The surface that the binder covers on this phage family protein is made of a β-strand, a loop and an adjoining helix, whose exposed isoleucines form a hydrophobic patch bordered by charged side chains. The binder is a nanobody of 124 residues.

Target: MSNTEQQIEKEIQDKGLNAPRLTPDYIDSKIHAIRYLTGDVSPAFANEDYFSTADKSTPCLTICILTLENGFTVTGESACASPENFDKIIGQKIAYENARNKIWQLEGYLLKEKLYNA

Starting nanobody: EVQLVESGGGLVQPGGSLRLSCAASGRTSSTDIMGWYRQAPGKGRELVAGIFGEDGSTGYADSVKGRFTISRDNAKNTLYLQMNSLRPEDTAVYYCAFLKLRRGGGITIYTYYWGQGTLVTVSS

Predicted starting complex, target first:
């Protein structure tokens, strides 16, 4: 193997060793903004005619919207089985985790692609 | 089916302490959420503290941070709430809640199972 080929092989290994690891902190570092939409979040819409507080199914649904540092967006959703038991904090927590899990999938694919193309 | 039995409520002076217990039985999973809610007369139930999933992360209402501690003993399937520095505004019926999570079509649906409640009265 030539010296140039050895240098290329070493650089490939160094890139692999220096590639960002998929850790919780790394995934969280990709999040630029967090927004929530719930049945009681009518001001979040520019046109209130499309949102009705009388729709009981809407109060049960929570949507988390994560905007990533590169401008890409992912969403996560949760719903309470009973409208009377709807909880804003719990709904947001579950929806957030669902959205965050999608970042893991995206970053996992991206890392695999980088390694494949190295 | 999940059954929850709360205990440990009572009358206590301001500044005092109580420890609530909730024994859970039935079809439970370590990935399900457990928490304590409270309901004062004429008000809706509000989340006091939650313990989320298998990593054991916890969350507290701002009104109880630093005074209340939630914990779970998985071996006994029992949820606890240690309440310190109690105030008259903490007077409520305290409910143990178990949230069973189901995934369907990319959405997570949560279903509440409730205990019958235990009364906490904070009064001089």
């Amino acid at each position: 193997m030539s010296n140039t080929e050895q240098q290329i092989e070493k650089e490939i290994q160094d890139k692999g060793l220096n590639a960002p690891r998929l850790t919780p902190d790394y995934i969280d570092s990709k999040i630029h903004a967090i927004r929530y939409l719930t049945g009681d979040v009518s001001p979040a819409f520019a046109n209130e005619d499309y949102f009705s507080t009388a729709d009981k199914s809407t109060p049960c649904l929570t949507i988390c919207i994560l905007t990533l540092e590169n401008g890409f967006t992912v969403t996560g959703e949760s719903a309470c089985a009973s409208p009377e038991n709807f909880d804003k904090i719990i709904g947001q927590k579950i929806a957030y985790e669902n959205a965050r899990n999608k970042i893991w999938q995206l970053e996992g694919y991206l890392l695999k692609e980088k390694l494949y193309n190295a | 089916e999940v059954q929850l039995v709360e205990s440990g409520g009572g009358l206590v002076q301001p500044g005092g302490s109580l420890r609530l217990s909730c024994a859970a039985s039935g079809r439970t999973s370590s990935t399900d959420i457990m928490g304590w809610y409270r309901q004062a007369p004429g008000k809706g139930r509000e989340l006091v503290a939650g313990i989320f999933g298998e990593d054991g992360s916890t969350g507290y209402a701002d009104s109880v941070k630093g005074r209340f501690t939630i914990s779970r003993d998985n071996a006994k399937n029992t949820l606890y709430l240690q309440m310190n520095s109690l105030r008259p505004e903490d007077t409520a019926v305290y409910y143990c809640a178990f949230l069973k999570l189901r995934r369907g079509g990319g959405i997570t649906i949560y279903t509440y199972y409730w205990g019958q409640g235990t009364l906490v009265t904070v009064s001089s």

Residues are numbered sequentially along each chain, not by an antibody scheme. At the start, the nanobody's CDR3 pairs backbone to backbone with target Glu77, Ala79 and Ala81, while CDR1, CDR2 and framework residues meet the helix and loop. All structures and outcomes here are computational predictions, and none has been measured. Each round makes one replacement in the template, the best design so far.

## Round 1: F52I

Phe52 in CDR2 rests against target Lys93. With isoleucine there, the design underperforms the template in silico. No reliable pose emerges, so it is only an inference that a branched side chain covers the lysine less well than a flat ring.

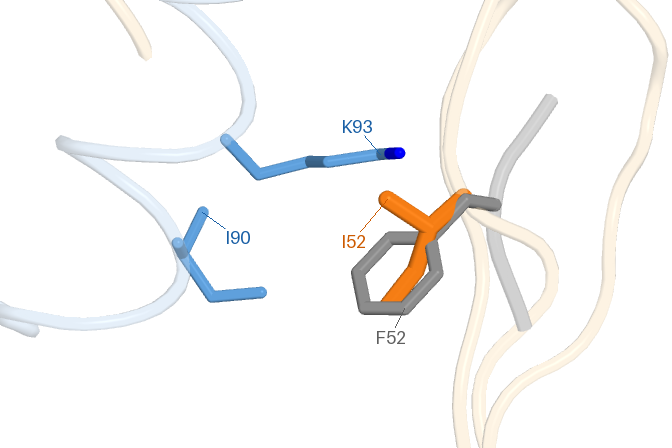
F52I near target Ile90 and Lys93, with the old side chain gray, the new one orange and target residues blue. Each close-up shows one of several predicted models, with close polar atoms joined by dashes; the text follows the consensus of the predictions, so the two can differ.

## Round 2: Y110E

Tyr110 in CDR3 touches target Ser78, Ala79 and Cys80 on the strand and Ile90, Gly91 and Ile94 on the helix. Its backbone hydrogen-bonds to target Ala79 and Ala81. Glutamate underperforms by a wide margin in silico, and the complex cannot be modelled with confidence. The likely cost is exchanging a large ring for a charge in a mostly nonpolar site.

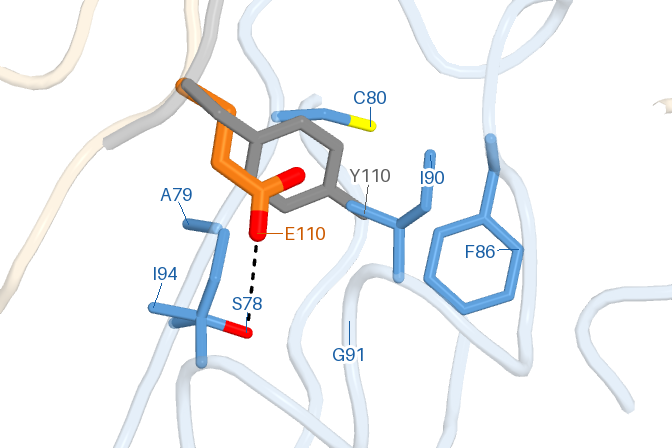
Y110E among target Ser78, Ala79, Cys80, Phe86, Ile90, Gly91 and Ile94.

## Round 3: R103K

Arg103 in CDR3 only grazes target Asn98. The lysine variant matches the template in silico and is not kept. Lysine makes the same glancing contact, which suggests that either cation serves at this peripheral position.

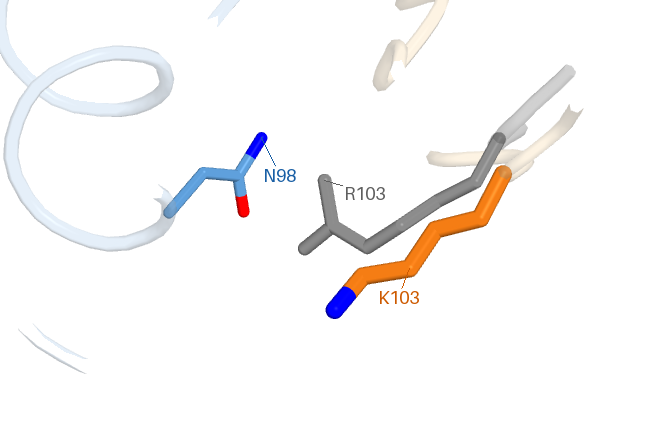
R103K beside target Asn98, with the old binder laid onto the new pose.

## Round 4: Y110F

Phenylalanine removes only the hydroxyl from nanobody Tyr110, whose ring bridges the target's strand and helix. In silico, the variant underperforms. Its pose is uncertain, so contacts cannot explain the loss, but the hydroxyl appears to contribute something beyond the ring.

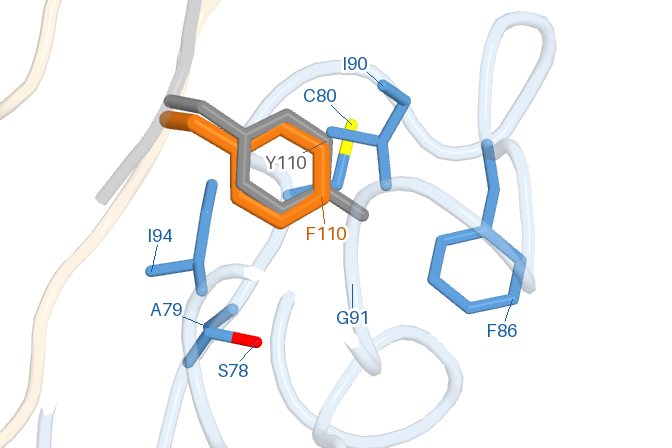
Y110F among target Ser78, Ala79, Cys80, Phe86, Ile90, Gly91 and Ile94.

## Round 5: L99I

Leu99 in CDR3 lies against target Ile90. Its isomer outperforms it in silico, and L99I enters the template. Ile99 keeps that contact, while nanobody Leu101 gains one with target Ile94 and nanobody Tyr112 loses one with target Cys80. Branching nearer the backbone may settle CDR3 more favorably against the helix.

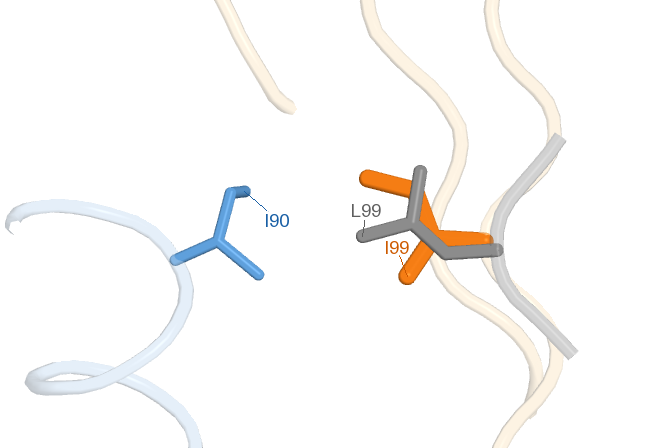
L99I next to target Ile90.

## Round 6: Y112R

Tyr112 in CDR3 now leans on target Asn85. Arginine performs about equally in silico, so tyrosine stays. Arg112 touches target Asn85 and bonds to it through its own backbone, hydrogen-bonds to the Phe86 backbone and forms a salt bridge with Asp87. Nanobody Thr108, however, loses its backbone bond to target Glu77. That loss and the cost of desolvating charges may cancel the gains.

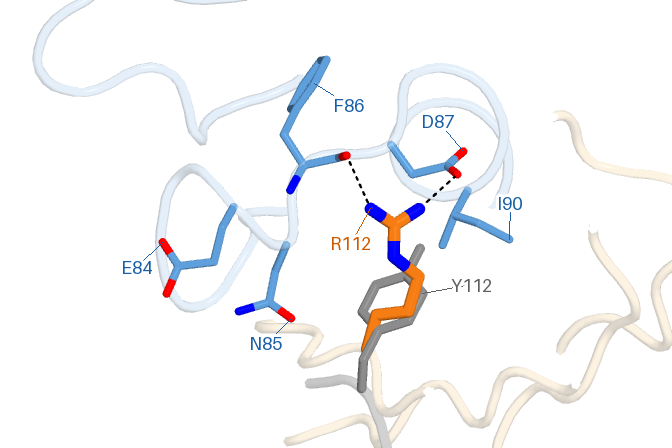
Y112R with target Glu84, Asn85, Phe86, Asp87 and Ile90.

## Round 7: I33V

In the template, Ile33 of CDR1 contacts target Ile90 and Ile94. Shortening it to valine makes little difference in silico, and the template is unchanged. Val33 only brushes Ile90, so the position seems to tolerate a somewhat smaller nonpolar side chain.

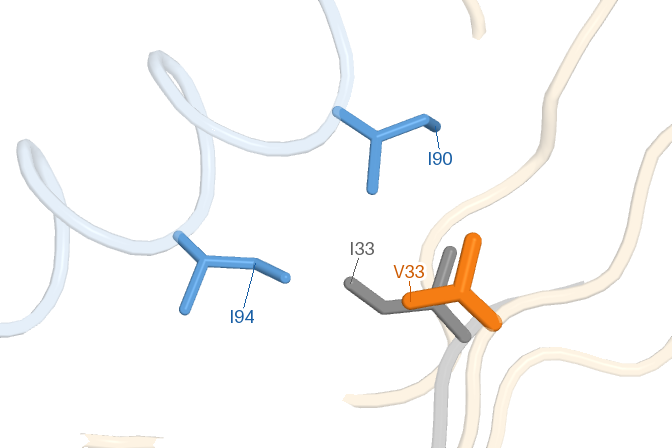
I33V facing target Ile90 and Ile94.

## Round 8: F52Q

Glutamine puts an amide in place of the nanobody's Phe52 ring, which lies on target Lys93. The result underperforms in silico. Gln52 touches and hydrogen-bonds to the lysine, nanobody Tyr112 reaches target Asp87, and nanobody Asp55 no longer sits near target Glu97. Nanobody Ile33, though, parts from target Ile90. The polar gains apparently do not repay the lost nonpolar packing.

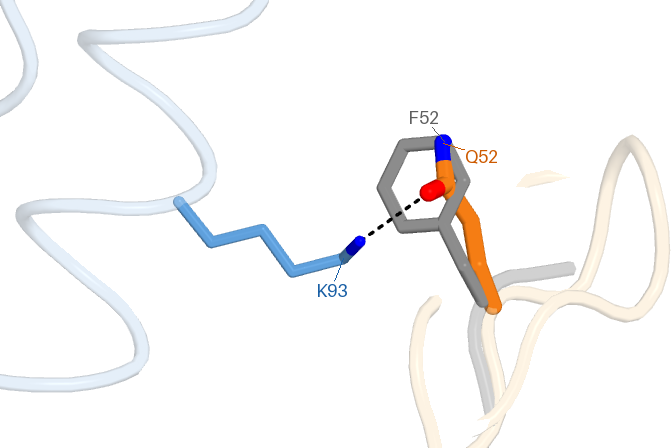
F52Q beside target Lys93, with the old binder superposed on the new pose.

## Round 9: D55S

Asp55 in CDR2 sits close to the like charge of target Glu97. Serine comes out level with the template in silico and is not carried forward. It has no persistent target contact, and the backbone bond from nanobody Thr108 to target Glu77 disappears. Any relief of repulsion is presumably small or offset.

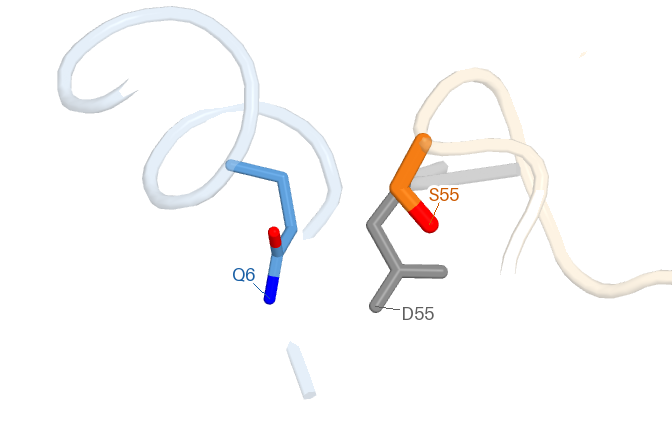
D55S with target Gln6, the old binder overlaid on the new pose.

## Round 10: I33S

Serine replaces nanobody Ile33 where it meets target Ile90 and Ile94. This design underperforms severely in silico and yields no dependable pose. A small polar residue probably leaves the helix's hydrophobic face poorly covered.

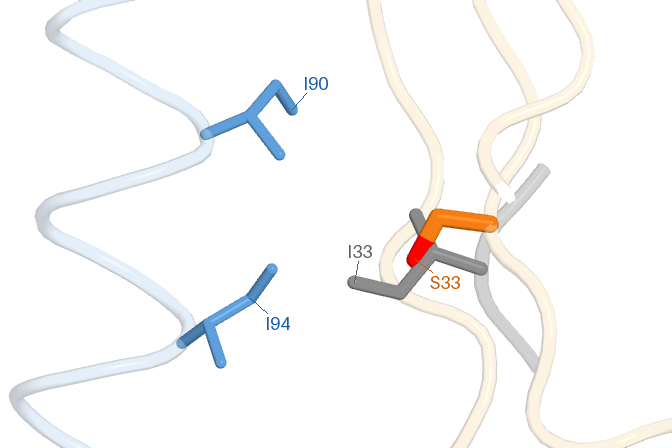
I33S facing target Ile90 and Ile94.

## Round 11: I107P

Ile107 in CDR3 lies along target Glu77 and Ser78. Proline outperforms the template in silico, and I107P joins L99I. Pro107 retains both contacts and adds target Leu61. Besides this extra packing, its ring may restrain the backbone just before the segment that pairs with the target strand.

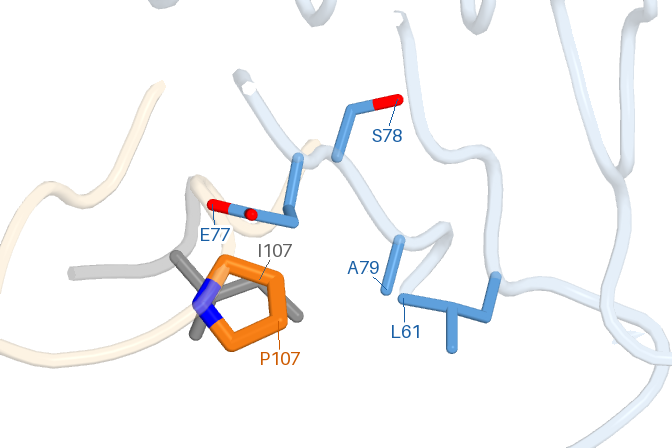
I107P with target Leu61, Glu77, Ser78 and Ala79.

## Round 12: I33T

Threonine keeps the β-branch of nanobody Ile33, the neighbor of target Ile90 and Ile94, but is shorter and carries a hydroxyl. It underperforms in silico. Thr33 makes only marginal contact with Ile90, just as valine does. Since the similarly sized valine is tolerated in the earlier template, polarity is the likelier problem.

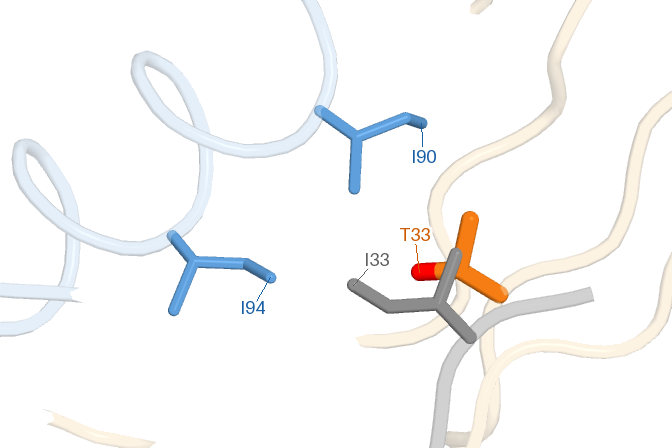
I33T facing target Ile90 and Ile94.

## Round 13: F52D

Aspartate brings a negative charge to the site where nanobody Phe52 meets target Lys93. In silico it underperforms the template. Asp52 touches the lysine and forms a salt bridge with it, but nanobody Asp55 loses its own bridge to that residue. Together with the isoleucine and glutamine results, this points to the value of the aromatic ring.

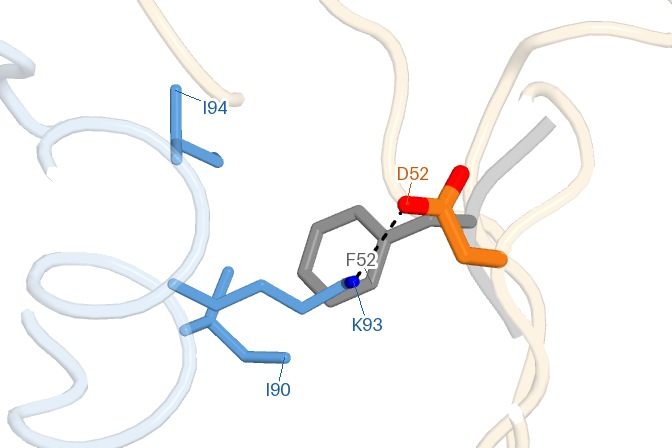
F52D near target Ile90, Lys93 and Ile94.

## Round 14: Y112F

This replacement removes the hydroxyl from nanobody Tyr112, which contacts target Asn85. The variant outperforms in silico and becomes the template. Phe112 lies against target Asn85, Asp87 and Ile90, and its backbone hydrogen-bonds to Asn85, although nanobody Ser57 loses a bond to target Lys93. Without the hydroxyl, the ring can probably sit closer to the hydrophobic patch.

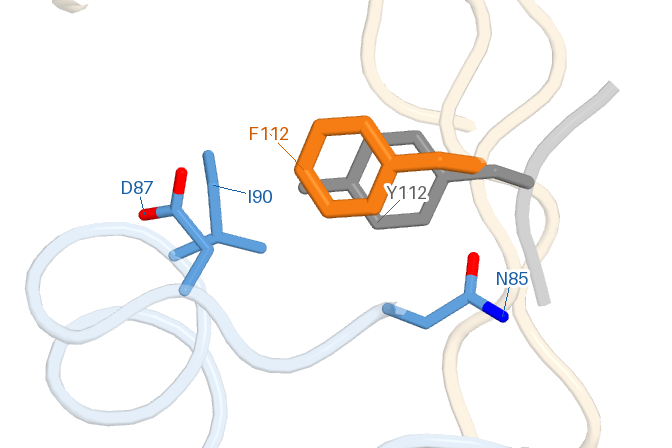
Y112F with target Asn85, Asp87 and Ile90.

## Round 15: F112W

Tryptophan enlarges the nanobody's Phe112 ring, which is set against target Asn85, Asp87 and Ile90. It greatly underperforms in silico. Trp112 preserves those contacts and adds a hydrogen bond to the Asn85 backbone, while nanobody Phe52 reaches target Glu97 and the Ser57 bond returns. However, nanobody Tyr37 loses its hydrogen bond to target Asp87, and nanobody Leu47 and Phe52 leave target Ile89 and Ile90, respectively. The bulk may shift the nanobody away from the helix's isoleucines.

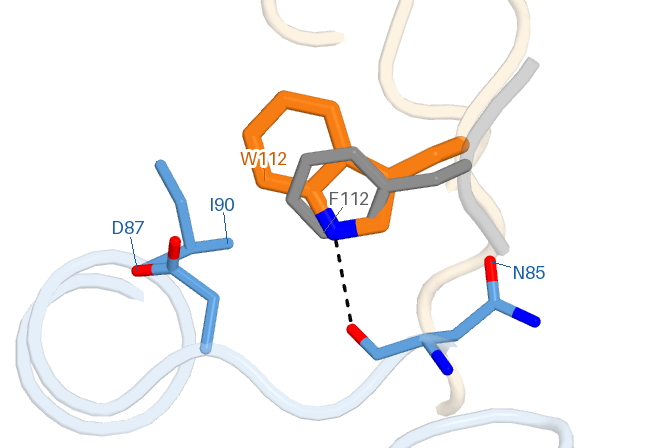
F112W with target Asn85, Asp87 and Ile90.

## Round 16: F112L

Leucine offers a smaller, aliphatic alternative to nanobody Phe112 at target Asn85, Asp87 and Ile90. The design underperforms in silico, so phenylalanine stays. Leu112 keeps only the backbone bond to Asn85. Nanobody Ile33 and Phe52 also lose target Ile90, and nanobody Thr111 loses target Ala81. Leucine seems to underfill the site, loosening the surrounding interface.

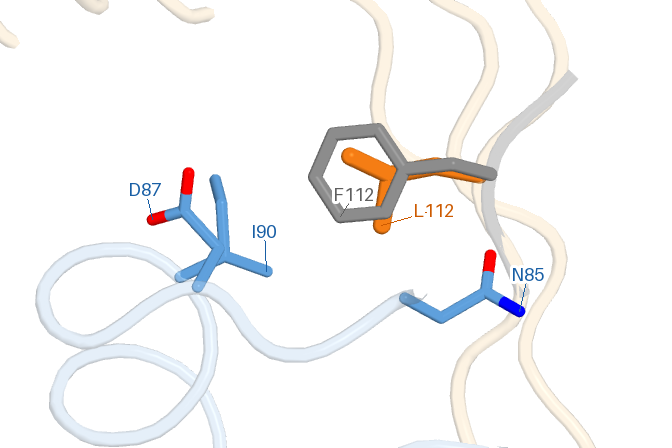
F112L with target Asn85, Asp87 and Ile90.

## What the target favors

The best design is L99I/I107P/Y112F. It far outperforms the starting nanobody in silico, and its interface is predicted with moderate confidence.

Final nanobody: EVQLVESGGGLVQPGGSLRLSCAASGRTSSTDIMGWYRQAPGKGRELVAGIFGEDGSTGYADSVKGRFTISRDNAKNTLYLQMNSLRPEDTAVYYCAFIKLRRGGGPTIYTFYWGQGTLVTVSS

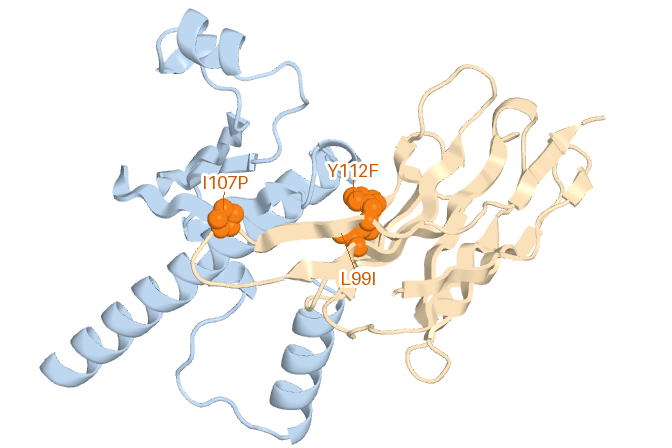
The final complex, with the target pale blue, the binder pale orange and side chains that differ from the start as orange spheres.

The predictions favor a binder that pairs with the target's strand through Thr108 and Tyr110 while surrounding target Ile90 and Ile94 with nonpolar side chains. In CDR3, they prefer tyrosine at 110, isoleucine at 99, proline at 107 and phenylalanine at 112. In the other loops, they favor isoleucine or valine at 33 and phenylalanine at 52. Binder positions 55 and 103 tolerate the one alternative tried at each.

They disfavor polar residues at binder position 33, removal of the ring at 52, loss of the hydroxyl or ring at 110, and tryptophan or leucine at 112. New side-chain hydrogen bonds and salt bridges at 52 and 112 bring no net predicted gain, which suggests that close nonpolar fit matters more at these sites.